Mutating a minibinder against an RloB-like protein

The target was an RloB-like protein from Pseudomonadota, possibly a single domain of it: MSKSRPQKQTLLLVGEGHDEEAFLKYLKSQLVGREVGLEVKIKNAKGKGAKHVVEWTIRQAKNADYDRVAVLLDTDQDWTPAVKKQAKSKKIIVLESDPCFEAMLLRLYGVTPERDSKKLKRQFEPYVNNAATNSVNYAEYFNPDALKSKRHLEKTIDQLLILLNT

The starting 71-residue minibinder was: SIITMMIITSIQIAIVEVIARALVKRYNYYAKEDPESDEAKYYYRLAARAMRVKGALNRRYESLERELRAQ

Folding the sequences together gives this model.
């Protein structure tokens, strides 16, 4: 029994880049209230592929004692069996965006993601009000109600909601 | 009719978009200096709420569009 305040479970949640960070911050703002019993720290690995994201996250986890550590990373660069083993050995929960973050989110709306990165970006921009790095812009299409209704379409979305006690 | 409902929904979307755009602009104004300020947090909540309403209306429009094509 605590005399001061209840302990919160802590989660470090690392995004590979600025779009992922914005999305994760938006979800934190909507799903993690003061009364939820969960403290979420969002960090941006500023990554150049999955290997970098995993290695960076391992170093961040050494600097603080988190109950859980998770990464949201693209599978199209440096996502190798060695990196998977490294993440598993350090008990990092990996949320895979195959081949990348934008493609995963577009599939929630039945959009076939373009393979060309410029075309993919053009497909994605309307879904984030043409500013994917601004976290509020995820509210229109990727709000909790929408994600809950579509979580069966993408394992990573389902896992993310579970991590955020949803 | 389905077409009538689609017209009404599109008008609702246009109205909510004006509101959401104004709220996002206010959020951006305050967040530029301090995203943790009381004002930034307030307009973030309002903007996010307005955008969630717009999203629900978009889903309604898409559902009506599918129904029309099935005729």
């Amino acid at each position: 029994m605590s005399k001061s305040r209840p302990q919160k479970q802590t989660l470090l949640l690392v995004g590979e880049g600025h779009d992922e960070e914005a999305f994760l911050k938006y979800l934190k703002s909507q799903l993690v209230g003061r009364e939820v019993g969960l403290e979420v720290k969002i960090k941006n690995a500023k990554g150049k592929g999955a290997k970098h994201v995993v290695e960076w996250t391992i170093r961040q986890a050494k600097n603080a004692d988190y109950d859980r550590v998770a990464v949201l990373l693209d599978t199209d660069q440096d996502w190798t069996p060695a990196v998977k083993k490294q993440a598993k050995s350090k008990k990092i929960i990996v949320l895979e965006s195959d081949p990348c973050f934008e493609a995963m989110l577009l599939r929630l709306y039945g959009v076939t993601p373009e393979r060309d990165s410029k075309k993919l970006k053009r497909q994605f921009e309307p879904y984030v009000n043409n500013a994917a790095t601004n976290s509020v812009n995820y509210a229109e299409y990727f709000n909790p109600d929408a994600l809950k209704s579509k979580r069966h379409l993408e394992k990573t979305i389902d896992q993310l909601l579970i991590l955020l006690n949803t | 009719s389905i077409i009538t409902m689609m017209i009404i929904t599109s008008i609702q979307i246009a109205i909510v978009e004006v509101i959401a755009r104004a709220l996002v602009k206010r959020y951006n104004y305050y967040a530029k200096e301090d995203p943790e300020s009381d004002e930034a947090k307030y307009y973030y909540r309002l903007a996010a709420r307005a955008m969630r309403v717009k999203g629900a209306l978009n889903r309604r429009y898409e559902s009506l569009e599918r129904e029309l094509r099935a005729q």

Every binding verdict and structure here came from computation, not measurement.

1. The Y44H+M51W mutant looked like a far worse predicted binder than the starting design. Originally, Tyr44 on the binder's second helix hydrogen-bonded to target Ser29 and Ser135 and lay against both and Val136. Binder Met51, two turns along, touched target Asn129, Asn137, Ala139 and Glu140. The mutant could not be placed reliably on the target. Histidine may have been too short, or tryptophan too bulky.

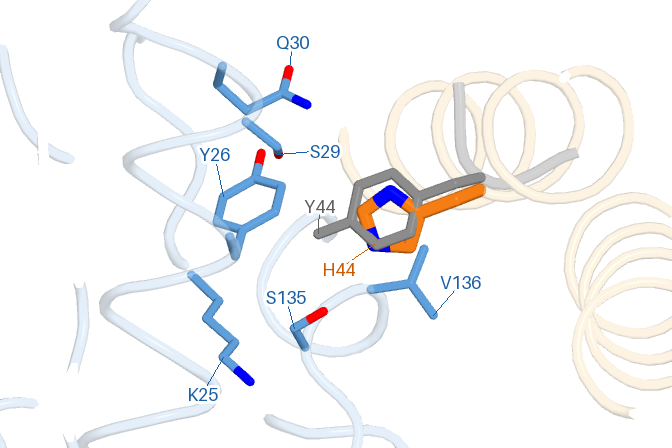
Y44H overlaid on the starting pose near target Ser29, Ser135 and Val136, with the old side chain gray, the new one orange and target residues blue. In every panel, a dashed line is a polar contact in that particular model; the text counts only contacts that most of the models share.

2. For A48S+M51A, the prediction was a severely impaired binder. Ala48, on the binder's second helix, had only grazed target Tyr26, Gln30, Val136 and Ala139. Serine added a hydroxyl in those fairly nonpolar surroundings, while alanine removed most of the side chain at 51. No dependable complex emerged, and either mutation could have been responsible.

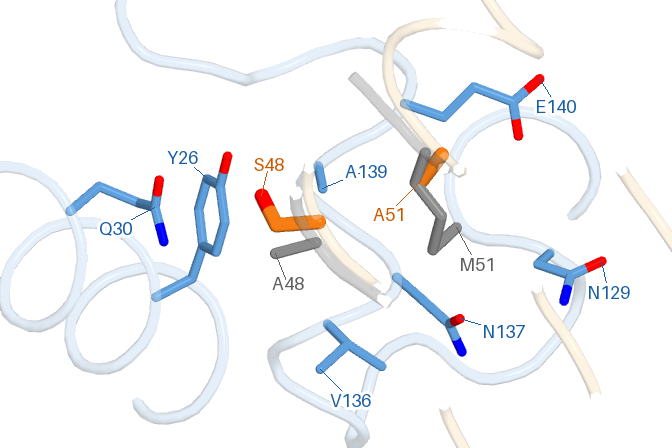
A48S and M51A with target Tyr26, Gln30, Val136, Ala139 and Glu140.

3. The verdict on Y44T+A47F+R59V was greatly reduced predicted binding. Binder Ala47 had sat just within reach of target Val136, and binder Arg59 had brushed target Glu140 and Asn143. The new contacts were uncertain. Threonine has a hydroxyl but lacks tyrosine's reach and ring, and phenylalanine at 47 may have crowded the interface.

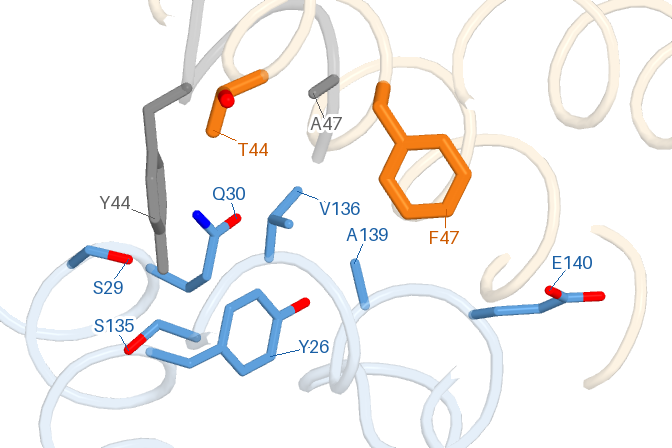
Y44T and A47F with target Ser29, Ser135, Val136 and Ala139.

4. The R26Q mutant looked neither better nor worse than the current lead in predicted binding. Position 26, on the binder's first helix, made no lasting target contact as either arginine or glutamine, which probably explains why its charge mattered little. Elsewhere, binder Val24 lost its contact with target Val136 at no evident cost. The mutation was not kept.

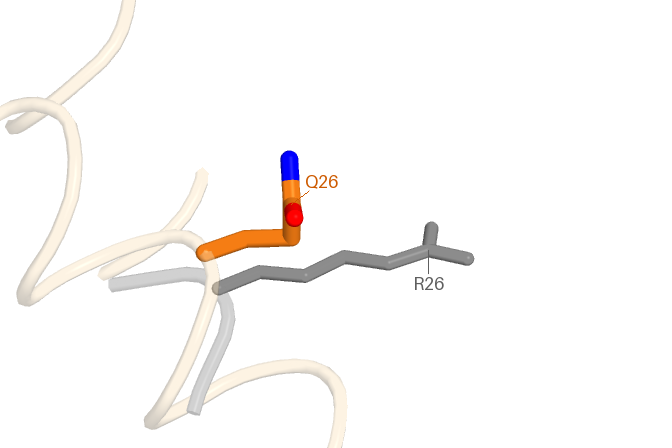
R26Q on the binder, with no target residue close enough to be drawn.

5. Y44I was entered as a badly impaired binder in the predictions. It gave no trustworthy bound structure, but as a single mutation it did isolate binder Tyr44. Isoleucine is hydrophobic, yet it has no flat ring to lay against target Val136 and no hydroxyl for target Ser29 and Ser135. Hydrophobicity alone apparently could not fill this position.

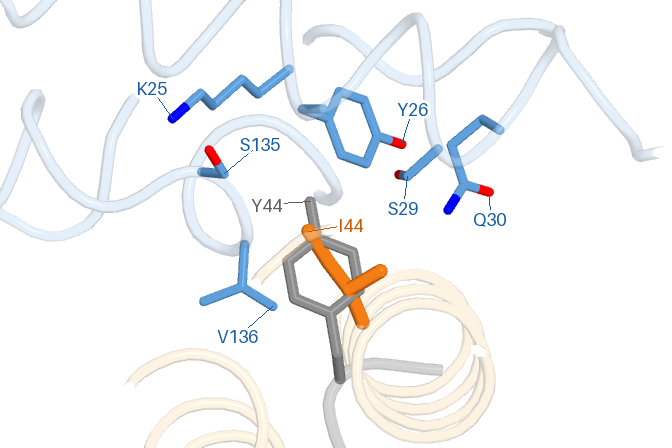
Y44I with target Tyr26, Ser29, Ser135 and Val136.

6. The computed verdict on N28T+A48R was much weaker binding. Asn28, on the binder's first helix, had hydrogen-bonded to target Asn134, and the shorter threonine might not have reached it. Arginine at 48 put a long, charged chain where a methyl group had already been close to the target. With the mutant's placement unresolved, both explanations remained guesses.

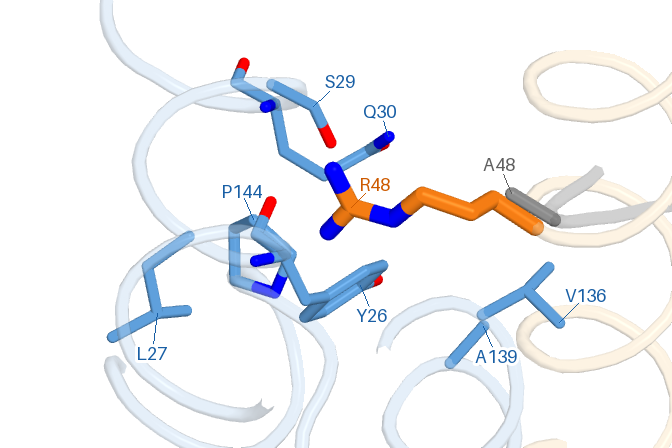
A48R overlaid on the starting pose, with target Tyr26, Gln30, Val136 and Ala139.

7. The N58D mutant looked like a much poorer predicted binder than the current lead. Asn58, on the binder's second helix, had hydrogen-bonded to target Glu140. Aspartate is almost the same shape, but it replaces a hydrogen-bond donor with a negative charge. Repulsion from the glutamate was a likely cause, although no reliable complex was available to show it.

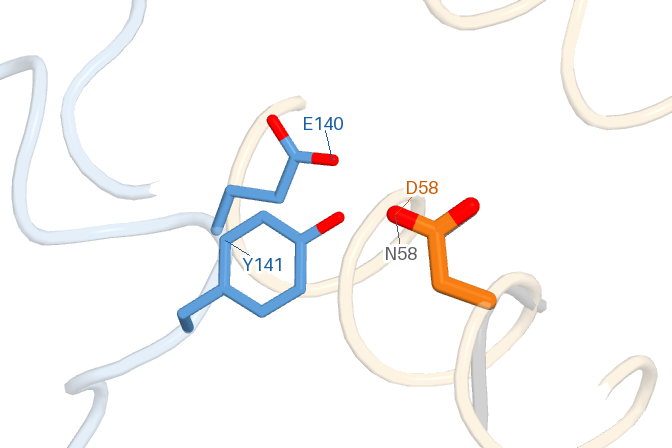
N58D overlaid on the starting pose, with target Glu140 and Tyr141.

8. For K54L+G55A+R59K, the call was a heavy loss of predicted binding. Binder Lys54 had rested against target Glu140 and formed a salt bridge with it, while binder Gly55 and Arg59 touched it only lightly. The mutant's binding mode was unclear. Leucine cannot make that ion pair, and a methyl at 55 may have been in the way, but no mutation was tested separately.

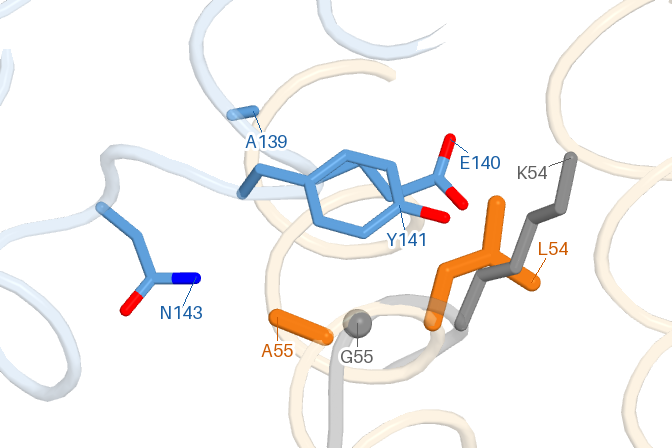
K54L and G55A overlaid on the starting pose, with target Ala139, Glu140, Tyr141 and Asn143.

9. The verdict on Y44F+A48S+A50L was reduced predicted binding. Phenylalanine kept the ring of binder Tyr44 but lacked the hydroxyl for bonding to target Ser29 and Ser135. Serine again made binder position 48 more polar, and binder Ala50 had made no consistent target contact. The retained ring may have softened the loss, though the mutant could not be positioned with any certainty.

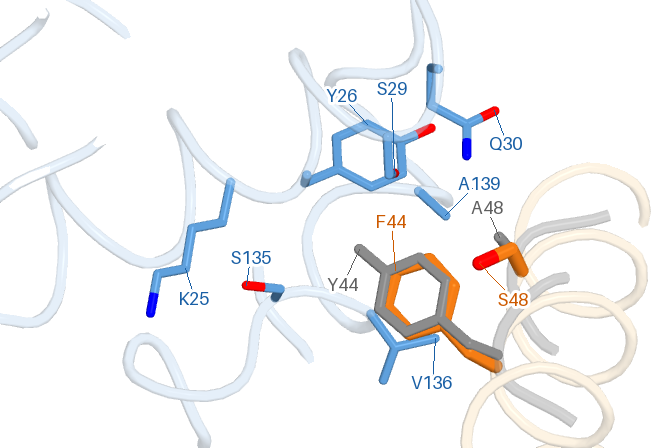
Y44F and A48S with target Tyr26, Ser29, Gln30, Ser135 and Val136.

10. K54D looked far worse than the current lead in modelled binding. It replaced binder Lys54, the salt-bridge partner of target Glu140, with a short acid that is also less favorable in a helix. No convincing complex resulted. Together with N58D, this suggested that negative charge is poorly tolerated beside that glutamate.

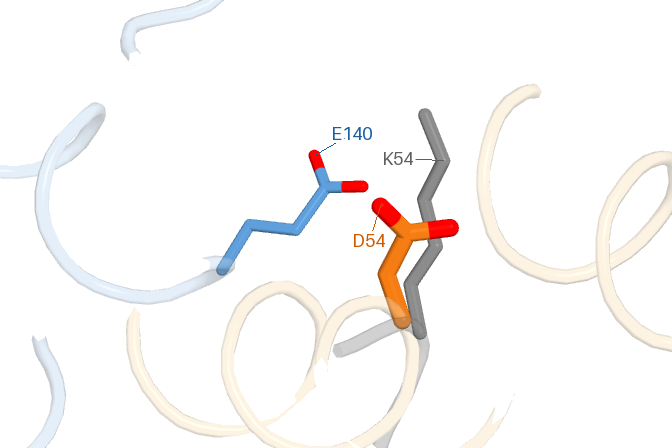
K54D overlaid on the starting pose, with target Glu140.

11. Y27H came back as a strongly impaired binder in the prediction. Tyr27, on the binder's first helix, had only skimmed target Asn134, and the histidine's contacts could not be established. So light a contact did not explain so large a loss.

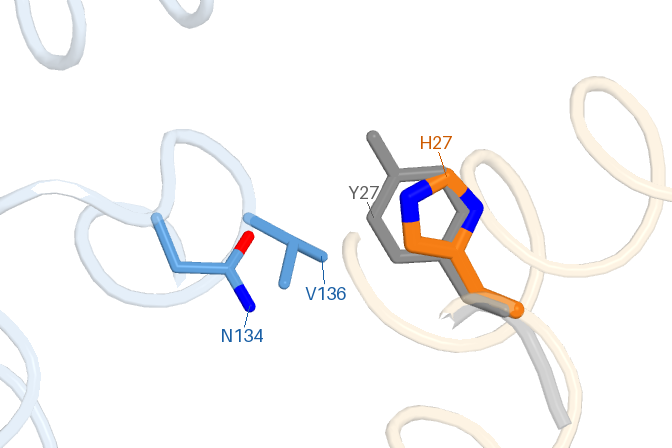
Y27H overlaid on the starting pose, with target Asn134 and Val136.

12. The verdict on V24S+Y44F was sharply reduced computed binding. Binder Val24 and Tyr44 had both leaned on target Val136, and the mutant had no well-defined position on the target. Both mutants containing Y44F lost ground, consistent with a role for the tyrosine hydroxyl, but each carried other mutations. The starting design remained the current lead.

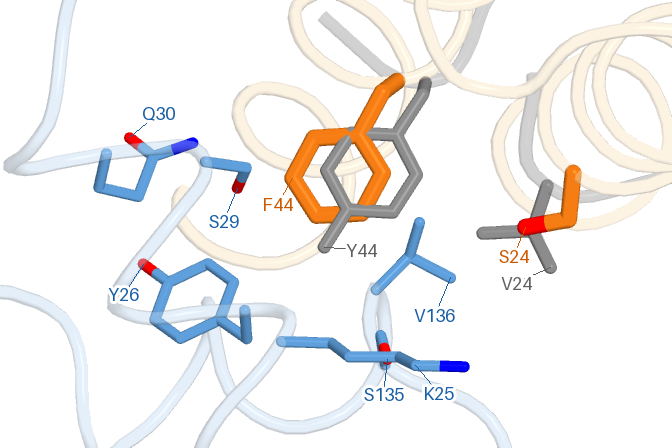
V24S and Y44F with target Ser29, Ser135 and Val136.

13. The M51L mutant looked like a far better predicted binder than the current lead. Binder Met51 had stretched across target Asn129, Asn137, Ala139 and Glu140. Leucine kept the last two, left the asparagines and gained target Val136. A compact, branched side chain plausibly fitted this small hydrophobic patch better, with less flexibility to give up on binding. This mutant became the current lead.

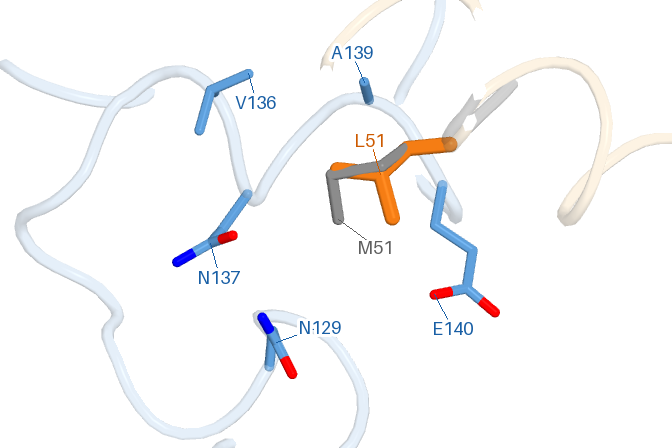
M51L with target Asn129, Val136, Asn137, Ala139 and Glu140.

14. For L51P, the predicted result was a drastically impaired binder. It removed the leucine that had covered target Val136, Ala139 and Glu140, and no credible bound arrangement remained. Proline also lacks the backbone NH needed in mid-helix, so it may have distorted the binder helix carrying most of the interface. Leu51 stayed.

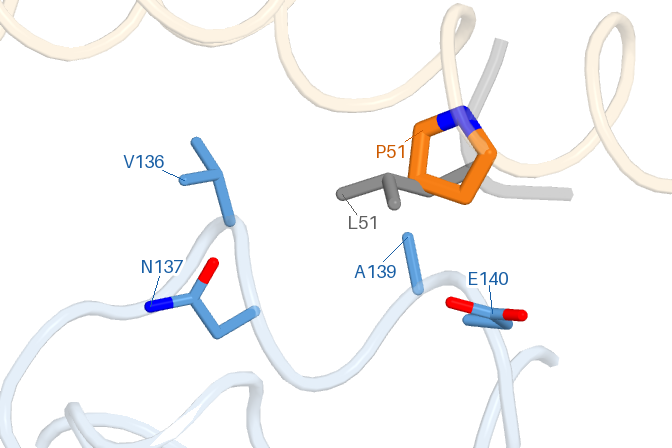
L51P with target Val136, Asn137, Ala139 and Glu140.

15. The verdict on N58R+R59E was improved predicted binding. In the current lead, binder Asn58 had hydrogen-bonded to target Glu140 and Tyr141. Arginine formed a salt bridge with that glutamate, and both hydrogen-bonded to the tyrosine and lay against it. Binder position 59 stayed peripheral, trading faint contacts with target Glu140, Asn143 and Asp145 for Tyr109 and Lys150 while still brushing Ala146. The contacts pointed to Arg58, though its effect was not isolated. Both mutations were carried forward.

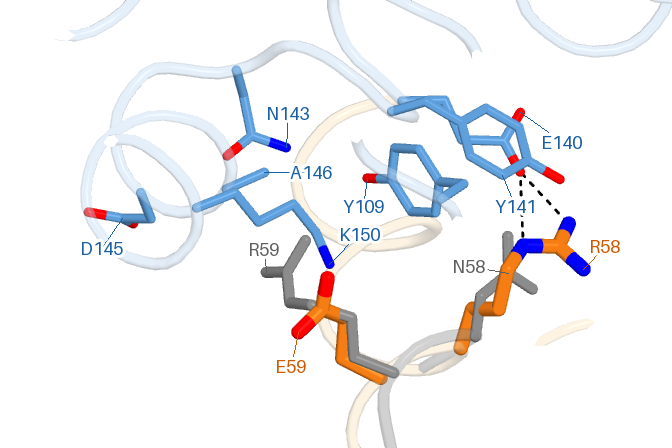
N58R and R59E with target Tyr109, Glu140, Tyr141, Ala146 and Lys150.

16. Y27T+R52I+G55H looked much worse than the current lead in predicted binding. By then binder Tyr27 rested on target Val136. Binder Arg52 hydrogen-bonded to target Gln30, contacted Asn143 and Pro144, and made a salt bridge with Asp145. The mutant's own contacts were undetermined. Losing the ring at 27 fitted the Y27H result, and histidine at 55 may have crowded target Glu140, but the share due to R52I was unknown.

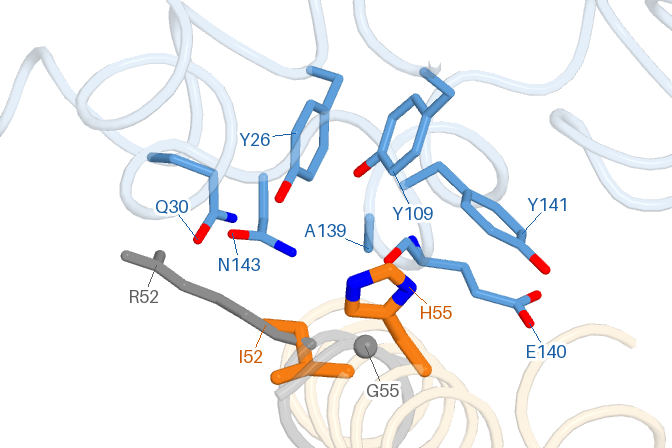
R52I and G55H with target Gln30, Ala139, Glu140 and Asn143.

17. The prediction for Y44R+A48L+R58M was a greatly impaired binder. Arginine replaced the binder tyrosine that linked target Ser29 and Ser135, leucine added bulk at 48, and methionine removed a positive charge paired with target Glu140. Any of these could have hurt, and there was no reliable structure to distinguish them. The current lead was unchanged.

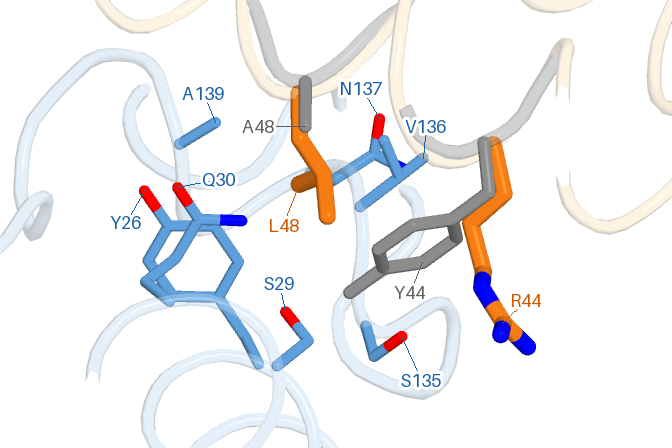
Y44R and A48L overlaid on the earlier design's pose, with target Tyr26, Ser29, Ser135 and Val136.

18. The computed verdict on A14M+E17S+R52T was improved binding. Positions 14 and 17, on the binder's first helix, had no persistent target contact before or after. Binder Thr52 still touched target Asn143 but gave up arginine's interactions with Gln30, Pro144 and Asp145. The contacts did not account for the gain, although they showed that this salt bridge was dispensable in this combination. All three mutations were kept.

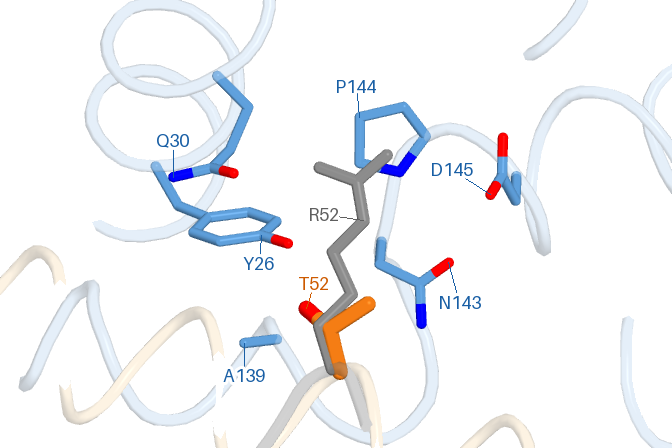
R52T with target Gln30, Asn143, Pro144 and Asp145.

The best design overall carried A14M+E17S+M51L+R52T+N58R+R59E. Its interface was modelled with confidence, and it was predicted to bind far better than the start.

Its sequence was: SIITMMIITSIQIMIVSVIARALVKRYNYYAKEDPESDEAKYYYRLAARALTVKGALRERYESLERELRAQ

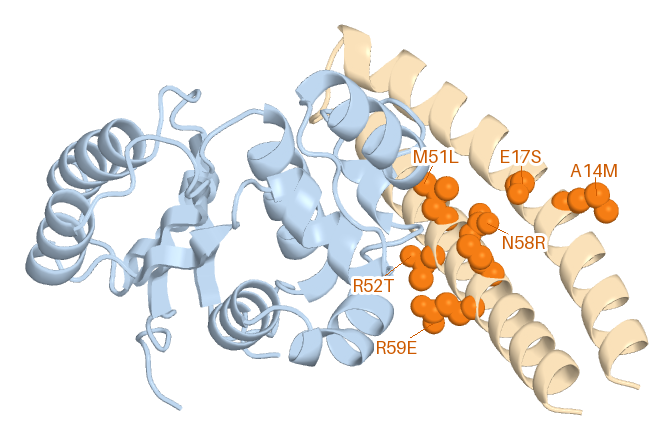
The whole final complex, with the target pale blue, the binder pale orange and the side chains that differ from the start as orange spheres.

Against this target, the predictions favor a binder that covers the patch around target Val136 and Ala139 and brings positive charge to Glu140. On the binder's second helix, that means leucine at 51, the clearest single gain, and tyrosine at 44, which contacts target Val136 and hydrogen-bonds to Ser29 and Ser135. Long basic side chains suit binder positions 54 and 58, where lysine and arginine both pair with target Glu140 and the arginine also engages Tyr141. On the first helix, the predictions favor keeping binder Tyr27 against target Val136 and, less certainly, binder Asn28 bonded to target Asn134. Threonine appears sufficient at binder position 52, beside target Asn143.

The predictions argue against aspartate at binder positions 54 or 58, isoleucine at 44, histidine at 27 and proline at 51. They also lean toward leaving binder Ala48 and Gly55 small and avoiding very small or very large residues at 51, although that evidence came only from mutants with several changes at once.